# Substitutions in a minibinder against a heavy-metal-associated domain

The binder covers a surface of helix and loop residues on a heavy-metal-associated domain-containing protein from Bacillaceae. This surface includes a tryptophan, several acidic side chains and an arginine-rich stretch near the N-terminus.

Target sequence: MLTRRRIKLEKRVVKLEGMTNEQDAVKIQSALNDVWGVRQVHVSLQKQLATLSFNEDAASYEDFLQAIKDTGFTIETSNQ

Starting binder, 83 residues: SPKEKLAEAFERYMNELARELRRKYRIYRLPEEYMKRKIREFAREYGVSERVRRRLERLAERYAGYSNIDDFLDEAREIIERA

Predicted starting complex, target first:
Amino acid sequence: MLTRRRIKLEKRVVKLEGMTNEQDAVKIQSALNDVWGVRQVHVSLQKQLATLSFNEDAASYEDFLQAIKDTGFTIETSNQ
Amino acid sequence: SPKEKLAEAFERYMNELARELRRKYRIYRLPEEYMKRKIREFAREYGVSERVRRRLERLAERYAGYSNIDDFLDEAREIIERA
């Protein structure tokens, strides 16, 4: 097995609003999986959140927030 | 090693390209022909052999439309380091 390159992974949680069914969760998961550099996506309808891991050299947390916004879903953002 | 540094340069190049496409144009998956053109530009700038360049372009064809850059970059590293 060849030596793998080093990946700087970041893990984040996105709070969501308005997911009411599994189709909403699938749409959100698809949008997050389209972001270059994503590694893992878990969307919980019950908890109204998504858990992400991603290559921080290729993407940032804001890129995932924008991908969700591009789908038309509202996310819970604090002014932080 | 020179080959490891070249592979790292390629990874940085592709990561920056992905960020630009996403942030400027809202392109979340790299288009195949754009990727191949950028690979040709990289090869000219860094003096990459024609054999390695062709292998990288064929790799881009296989990964066209994917968002998981890590697998693409892992295979690209093997191509560059084993050349």

All structures and outcomes here are computed predictions, and none comes from an experiment. Each candidate is built on and compared with the baseline, the best design so far. Substitutions are always in the binder.

## M to R at position 14, R to N at position 23

This candidate is predicted to bind worse. In the binder's first helix, M14 only grazes target W36, while R23 forms a salt bridge with target D63. The variant has no reliable pose. Losing that charge pair may matter, but the substitutions cannot be separated.

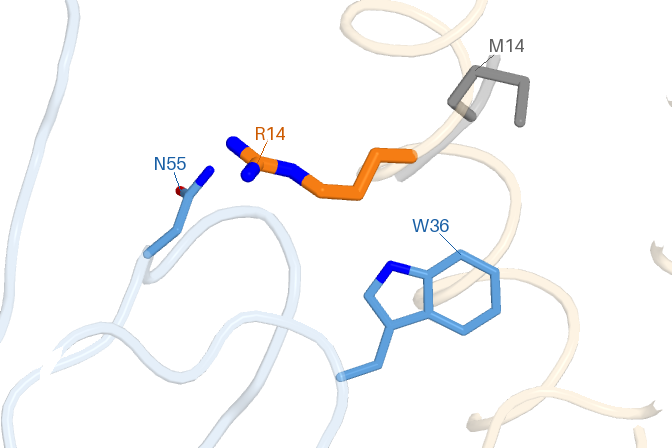
M to R at position 14 near target W36 and N55, with the old side chain gray, the new one orange and target residues blue. Only one of the repeated predictions is pictured each time, with dashes for its possible hydrogen bonds; the text counts only contacts that most of the models share.

## E to D at position 11, R to E at position 29

The result is a predicted loss. Binder E11, in helix 1, pairs with target R5, and loop residue R29 with target D34. The new placement is uncertain, but aspartate may fall short of the arginine, and glutamate would bring like charges together.

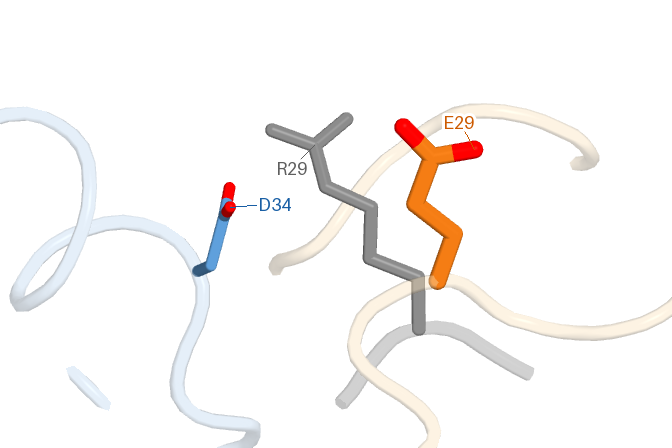
R to E at position 29 near target D34, with the variant laid onto the baseline pose.

## Y to M at position 66, R to L at position 77

The pair is predicted to bind better and becomes the baseline. Loop position 66 makes no stable target contact before or after. In helix 4, leucine lies against target R5 as arginine did. Removing a positive charge there might ease repulsion, though the contacts do not explain the gain.

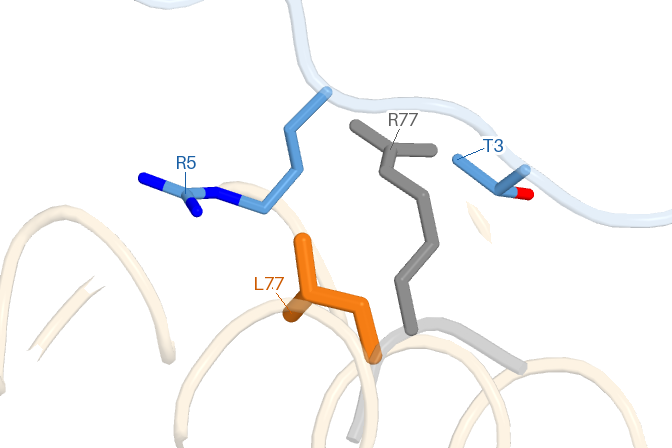
R to L at position 77 near target T3 and R5.

## D to E at position 70, E to L at position 81

Predicted binding is about unchanged, so the baseline stays. In helix 4, the longer E70 keeps its links to target R5 and N55, leaves I7, and adds a salt bridge with R39. Position 81 trades a hydrogen bond to target T3 for packing on L2. Binder Y28 and L30 lose some packing, so gains and losses may cancel.

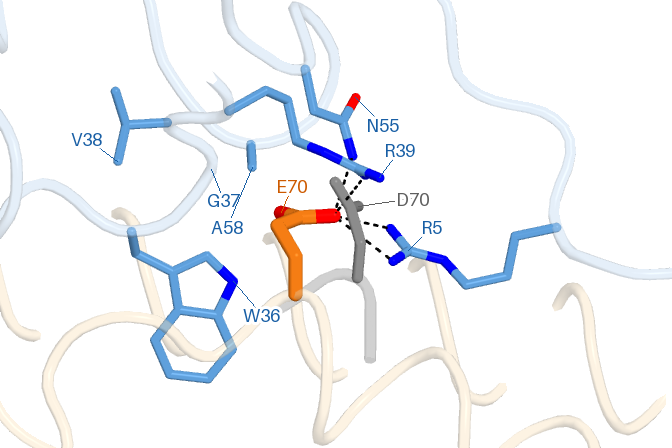
D to E at position 70 near target R5, R39 and N55.

## R to H at position 22, I to L at position 69

By the model, this candidate is less likely to bind, and its pose is unresolved. From helix 1, R22 forms a salt bridge with target D63 and a hydrogen bond to the A58 backbone. Histidine, shorter and mostly neutral, probably cannot do both. Leucine may also fit differently where I69, in helix 4, meets target W36.

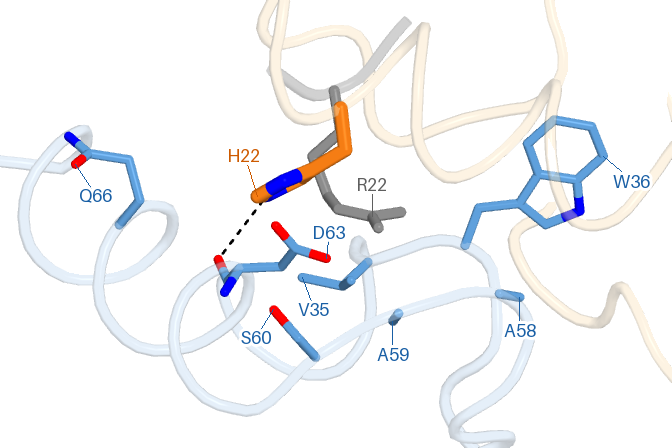
R to H at position 22 near target A58 and D63.

## L to E at position 73

This substitution alone gives a predicted loss, with no dependable pose. L73, in helix 4, rests against target R5. Although glutamate could pair with arginine, a nonpolar surface seems to suit this spot better.

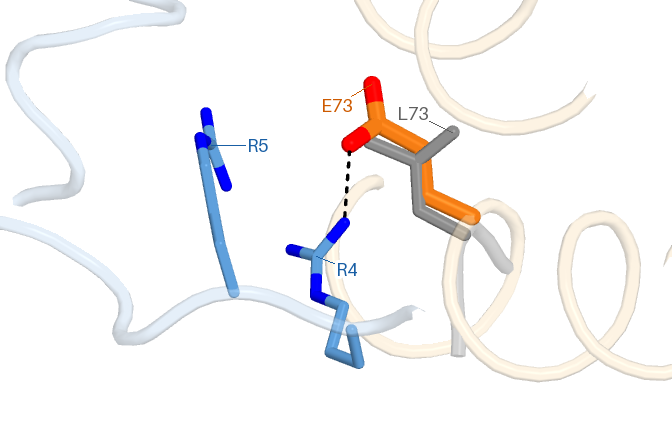
L to E at position 73 near target R4 and R5.

## N to L at position 15, R to T at position 23

The candidate is predicted to bind far more weakly and has no settled placement. N15, in helix 1, sits against target D57 and A58, where leucine offers no polar group. Threonine cannot replace the salt bridge from R23 to target D63. Either could contribute.

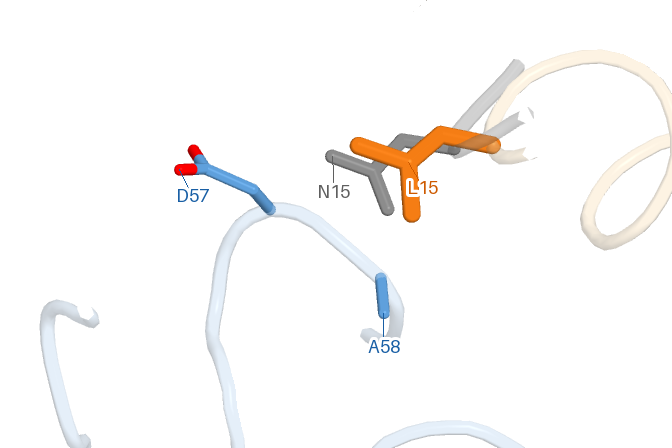
N to L at position 15 near target D57 and A58.

## N to Y at position 15

Tyrosine is predicted to bind worse here, and the model finds no firm pose. Its ring may be too large for the space that asparagine fills beside target D57 and A58.

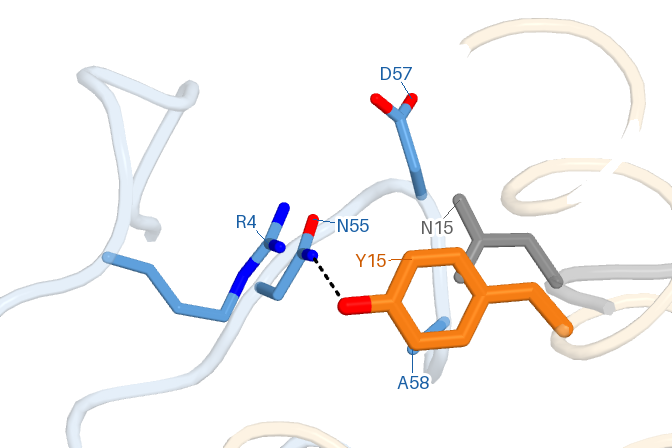
N to Y at position 15 near target D57 and A58.

## R to A at position 22

Alanine makes binding less likely, by the model. It cannot reproduce arginine's bonds to target D63 and A58 or its reach across V35 and A59. The pose is uncertain, but this isolated change suggests that R22 helps anchor the binder.

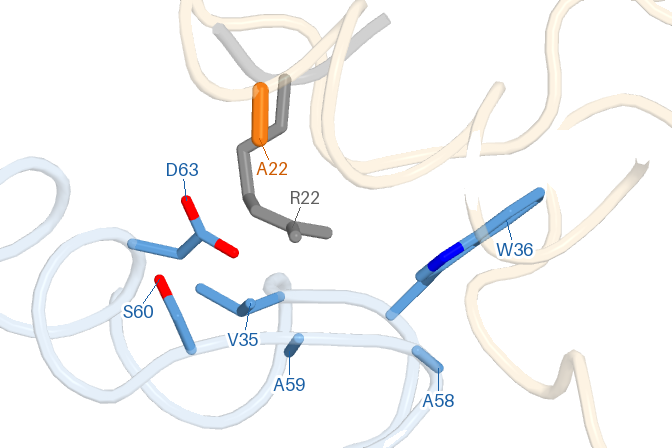
R to A at position 22 near target V35, A58 and D63.

## Y to K at position 28, D to R at position 70

A large predicted loss follows, with no trustworthy pose. Binder loop residue Y28 packs against target D34, V35 and A67 and hydrogen-bonds to target D70. Lysine lacks its ring. Meanwhile, reversing the charge of the binder's own D70 probably turns attraction to target R5 into repulsion.

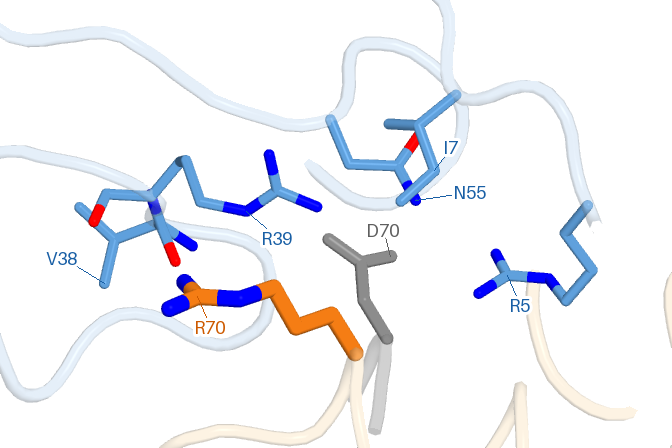
D to R at position 70 near target R5, R39 and N55, with the variant laid onto the baseline pose.

## D to L at position 70, D to N at position 74

This pair is predicted to bind more weakly. Both helix 4 aspartates form salt bridges with target R5, and both replacements are neutral. No clear pose emerges, but the result fits a need for negative charge facing that arginine.

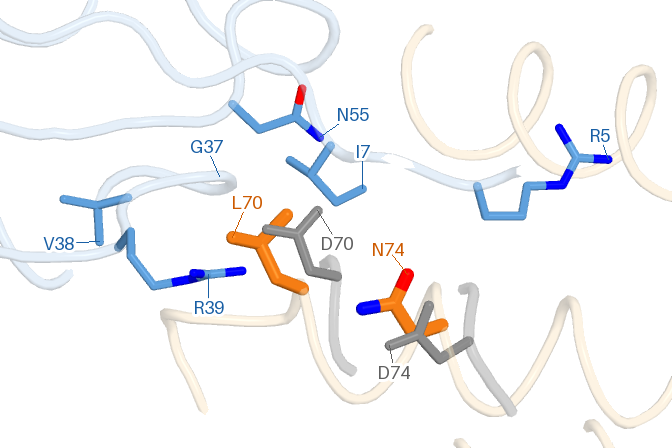
D to L at position 70 and D to N at position 74 near target R5 and N55.

## R to Y at position 22, E to Q at position 78

The model makes this candidate much less likely to bind and cannot place it reliably. Tyrosine removes the charge that R22 offers target D63, the likelier cause. The effect of changing E78, which touches target L2 from helix 4, is not isolated.

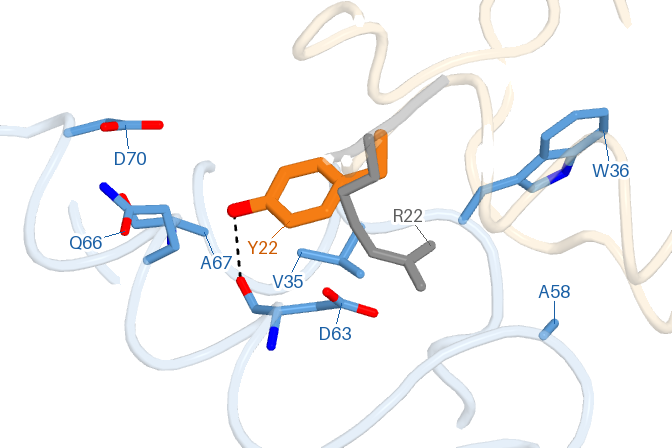
R to Y at position 22 near target A58 and D63.

## R to M at position 26, Y to L at position 28

These loop substitutions bring a large predicted loss and an undetermined pose. R26 lies along target Q66 and forms a salt bridge with target D70, which also hydrogen-bonds to Y28. The nonpolar replacements probably leave that acid without a binder partner.

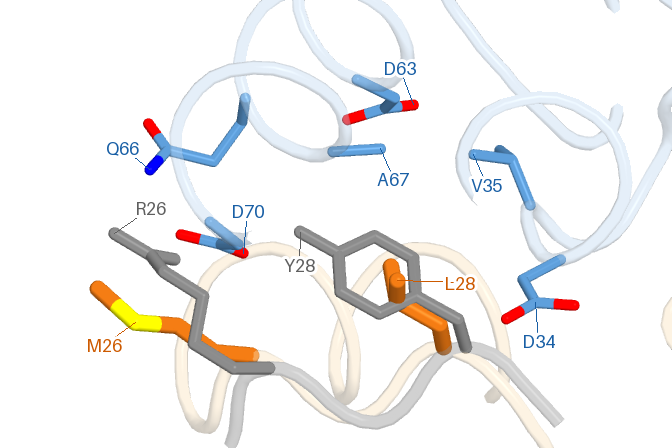
Y to L at position 28 and R to M at position 26 near target D34, Q66 and D70.

## A to I at position 18, I to Q at position 69

The pair is predicted to bind much worse. A18 and I69 pack against target W36 from different helices. With no credible pose, the cause is open: isoleucine may crowd the ring, and glutamine may be too long or polar beside it.

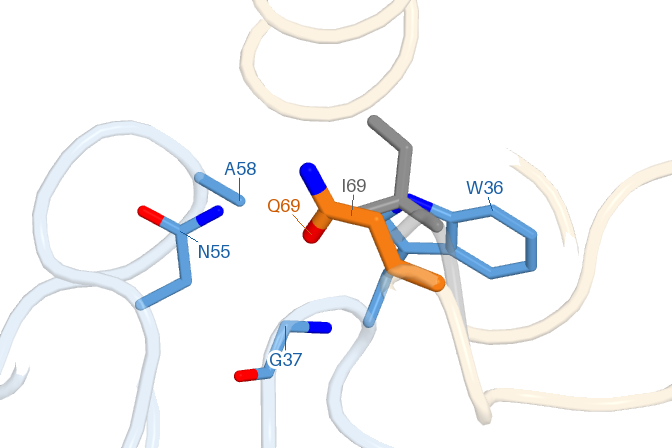
I to Q at position 69 near target W36.

## R to P at position 22, E to D at position 81

Here the predicted loss is large, and the placement is unclear. Proline gives up arginine's bonds to target D63 and A58 and may distort helix 1. Shortening E81 could also cost its hydrogen bond to target T3.

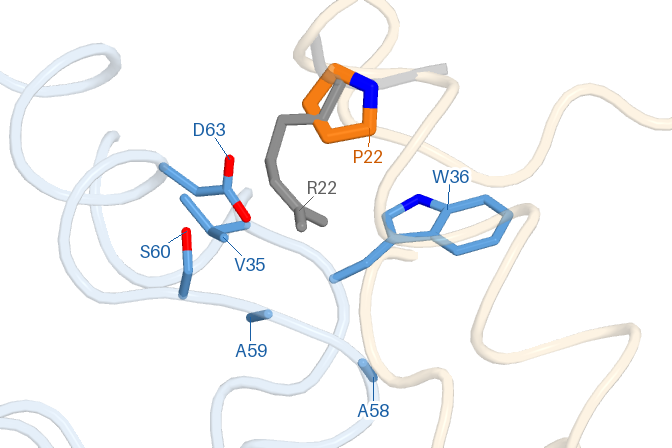
R to P at position 22 near target A58 and D63.

## I to A at position 69

This candidate is predicted to bind much more tightly and becomes the baseline. Alanine still touches target W36. Binder F72 now packs on that ring too, and binder N15 gains a hydrogen bond to the target D57 backbone. The smaller side chain plausibly lets the surfaces settle closer together.

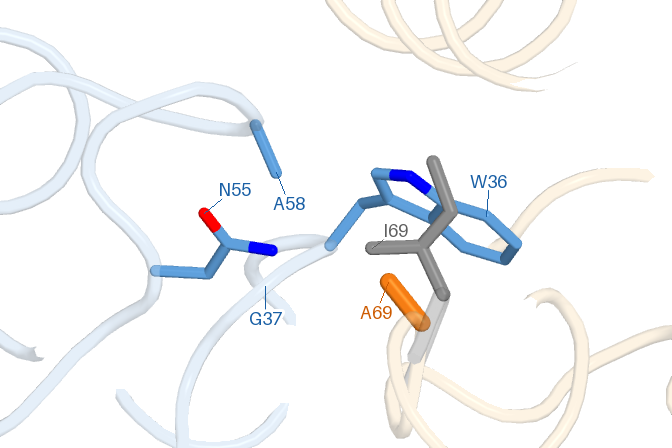
I to A at position 69 near target W36 and G37.

## N to R at position 15, R to K at position 22

Binding is predicted to be far worse. R15 touches target D57 but lacks asparagine's hydrogen bonds to W36 and the D57 backbone. K22 keeps the bonds to target D63 and A58 but leaves V35. Binder R19 and R23 also lose their polar contacts, suggesting that preserving charge at 22 is not enough to hold this network together when 15 changes too.

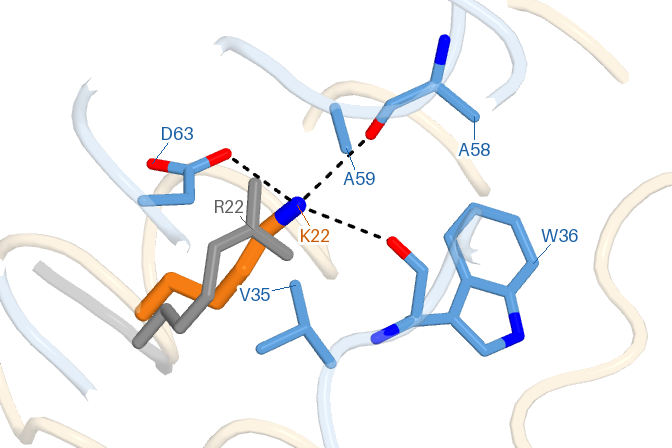
R to K at position 22 near target V35, A58 and D63.

## M to E at position 66, L to R at position 77

A predicted gain makes this pair the baseline. Position 66 only brushes target W36 either way, and the restored R77 has no stable contact where leucine touched target R4. Binder Y28 and R29 gain hydrogen bonds to the backbone of target W36 and N33, respectively, while R22 leaves V35 and R23 loses its salt bridge. The substituted residues' own contacts do not explain the gain.

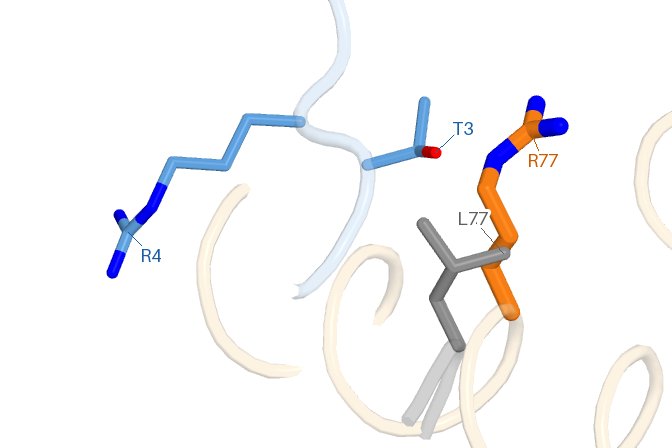
L to R at position 77 near target T3 and R4.

## The resulting design

The best design overall carries Y to E at position 66 and I to A at position 69. It is predicted to bind far better than the start, with a confidently modelled interface.

Final binder: SPKEKLAEAFERYMNELARELRRKYRIYRLPEEYMKRKIREFAREYGVSERVRRRLERLAERYAGESNADDFLDEAREIIERA

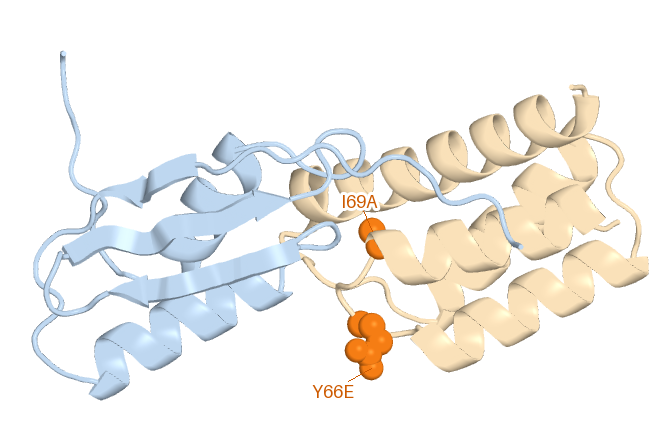
The whole final complex, with the target pale blue, the binder pale orange and side chains that differ from the start as orange spheres.

## What this target wants

The predictions favor a close, nonpolar fit around target W36, supplied by binder A18, L30, A69 and L73. Alanine over isoleucine at 69 is the clearest gain.

Around that center, they favor complementary polar groups. Binder R22 meets target D63, R26 and the aromatic Y28 meet target D70, and R29 meets target D34. Binder E11 and an acid at 70 face target R5, while compact N15 bonds to the D57 backbone. Many of these preferences rest on paired substitutions and are less certain.

The models argue against enlarging 15, replacing the arginine at 22, placing glutamate at 73, and removing or reversing the acidic charge facing target R5.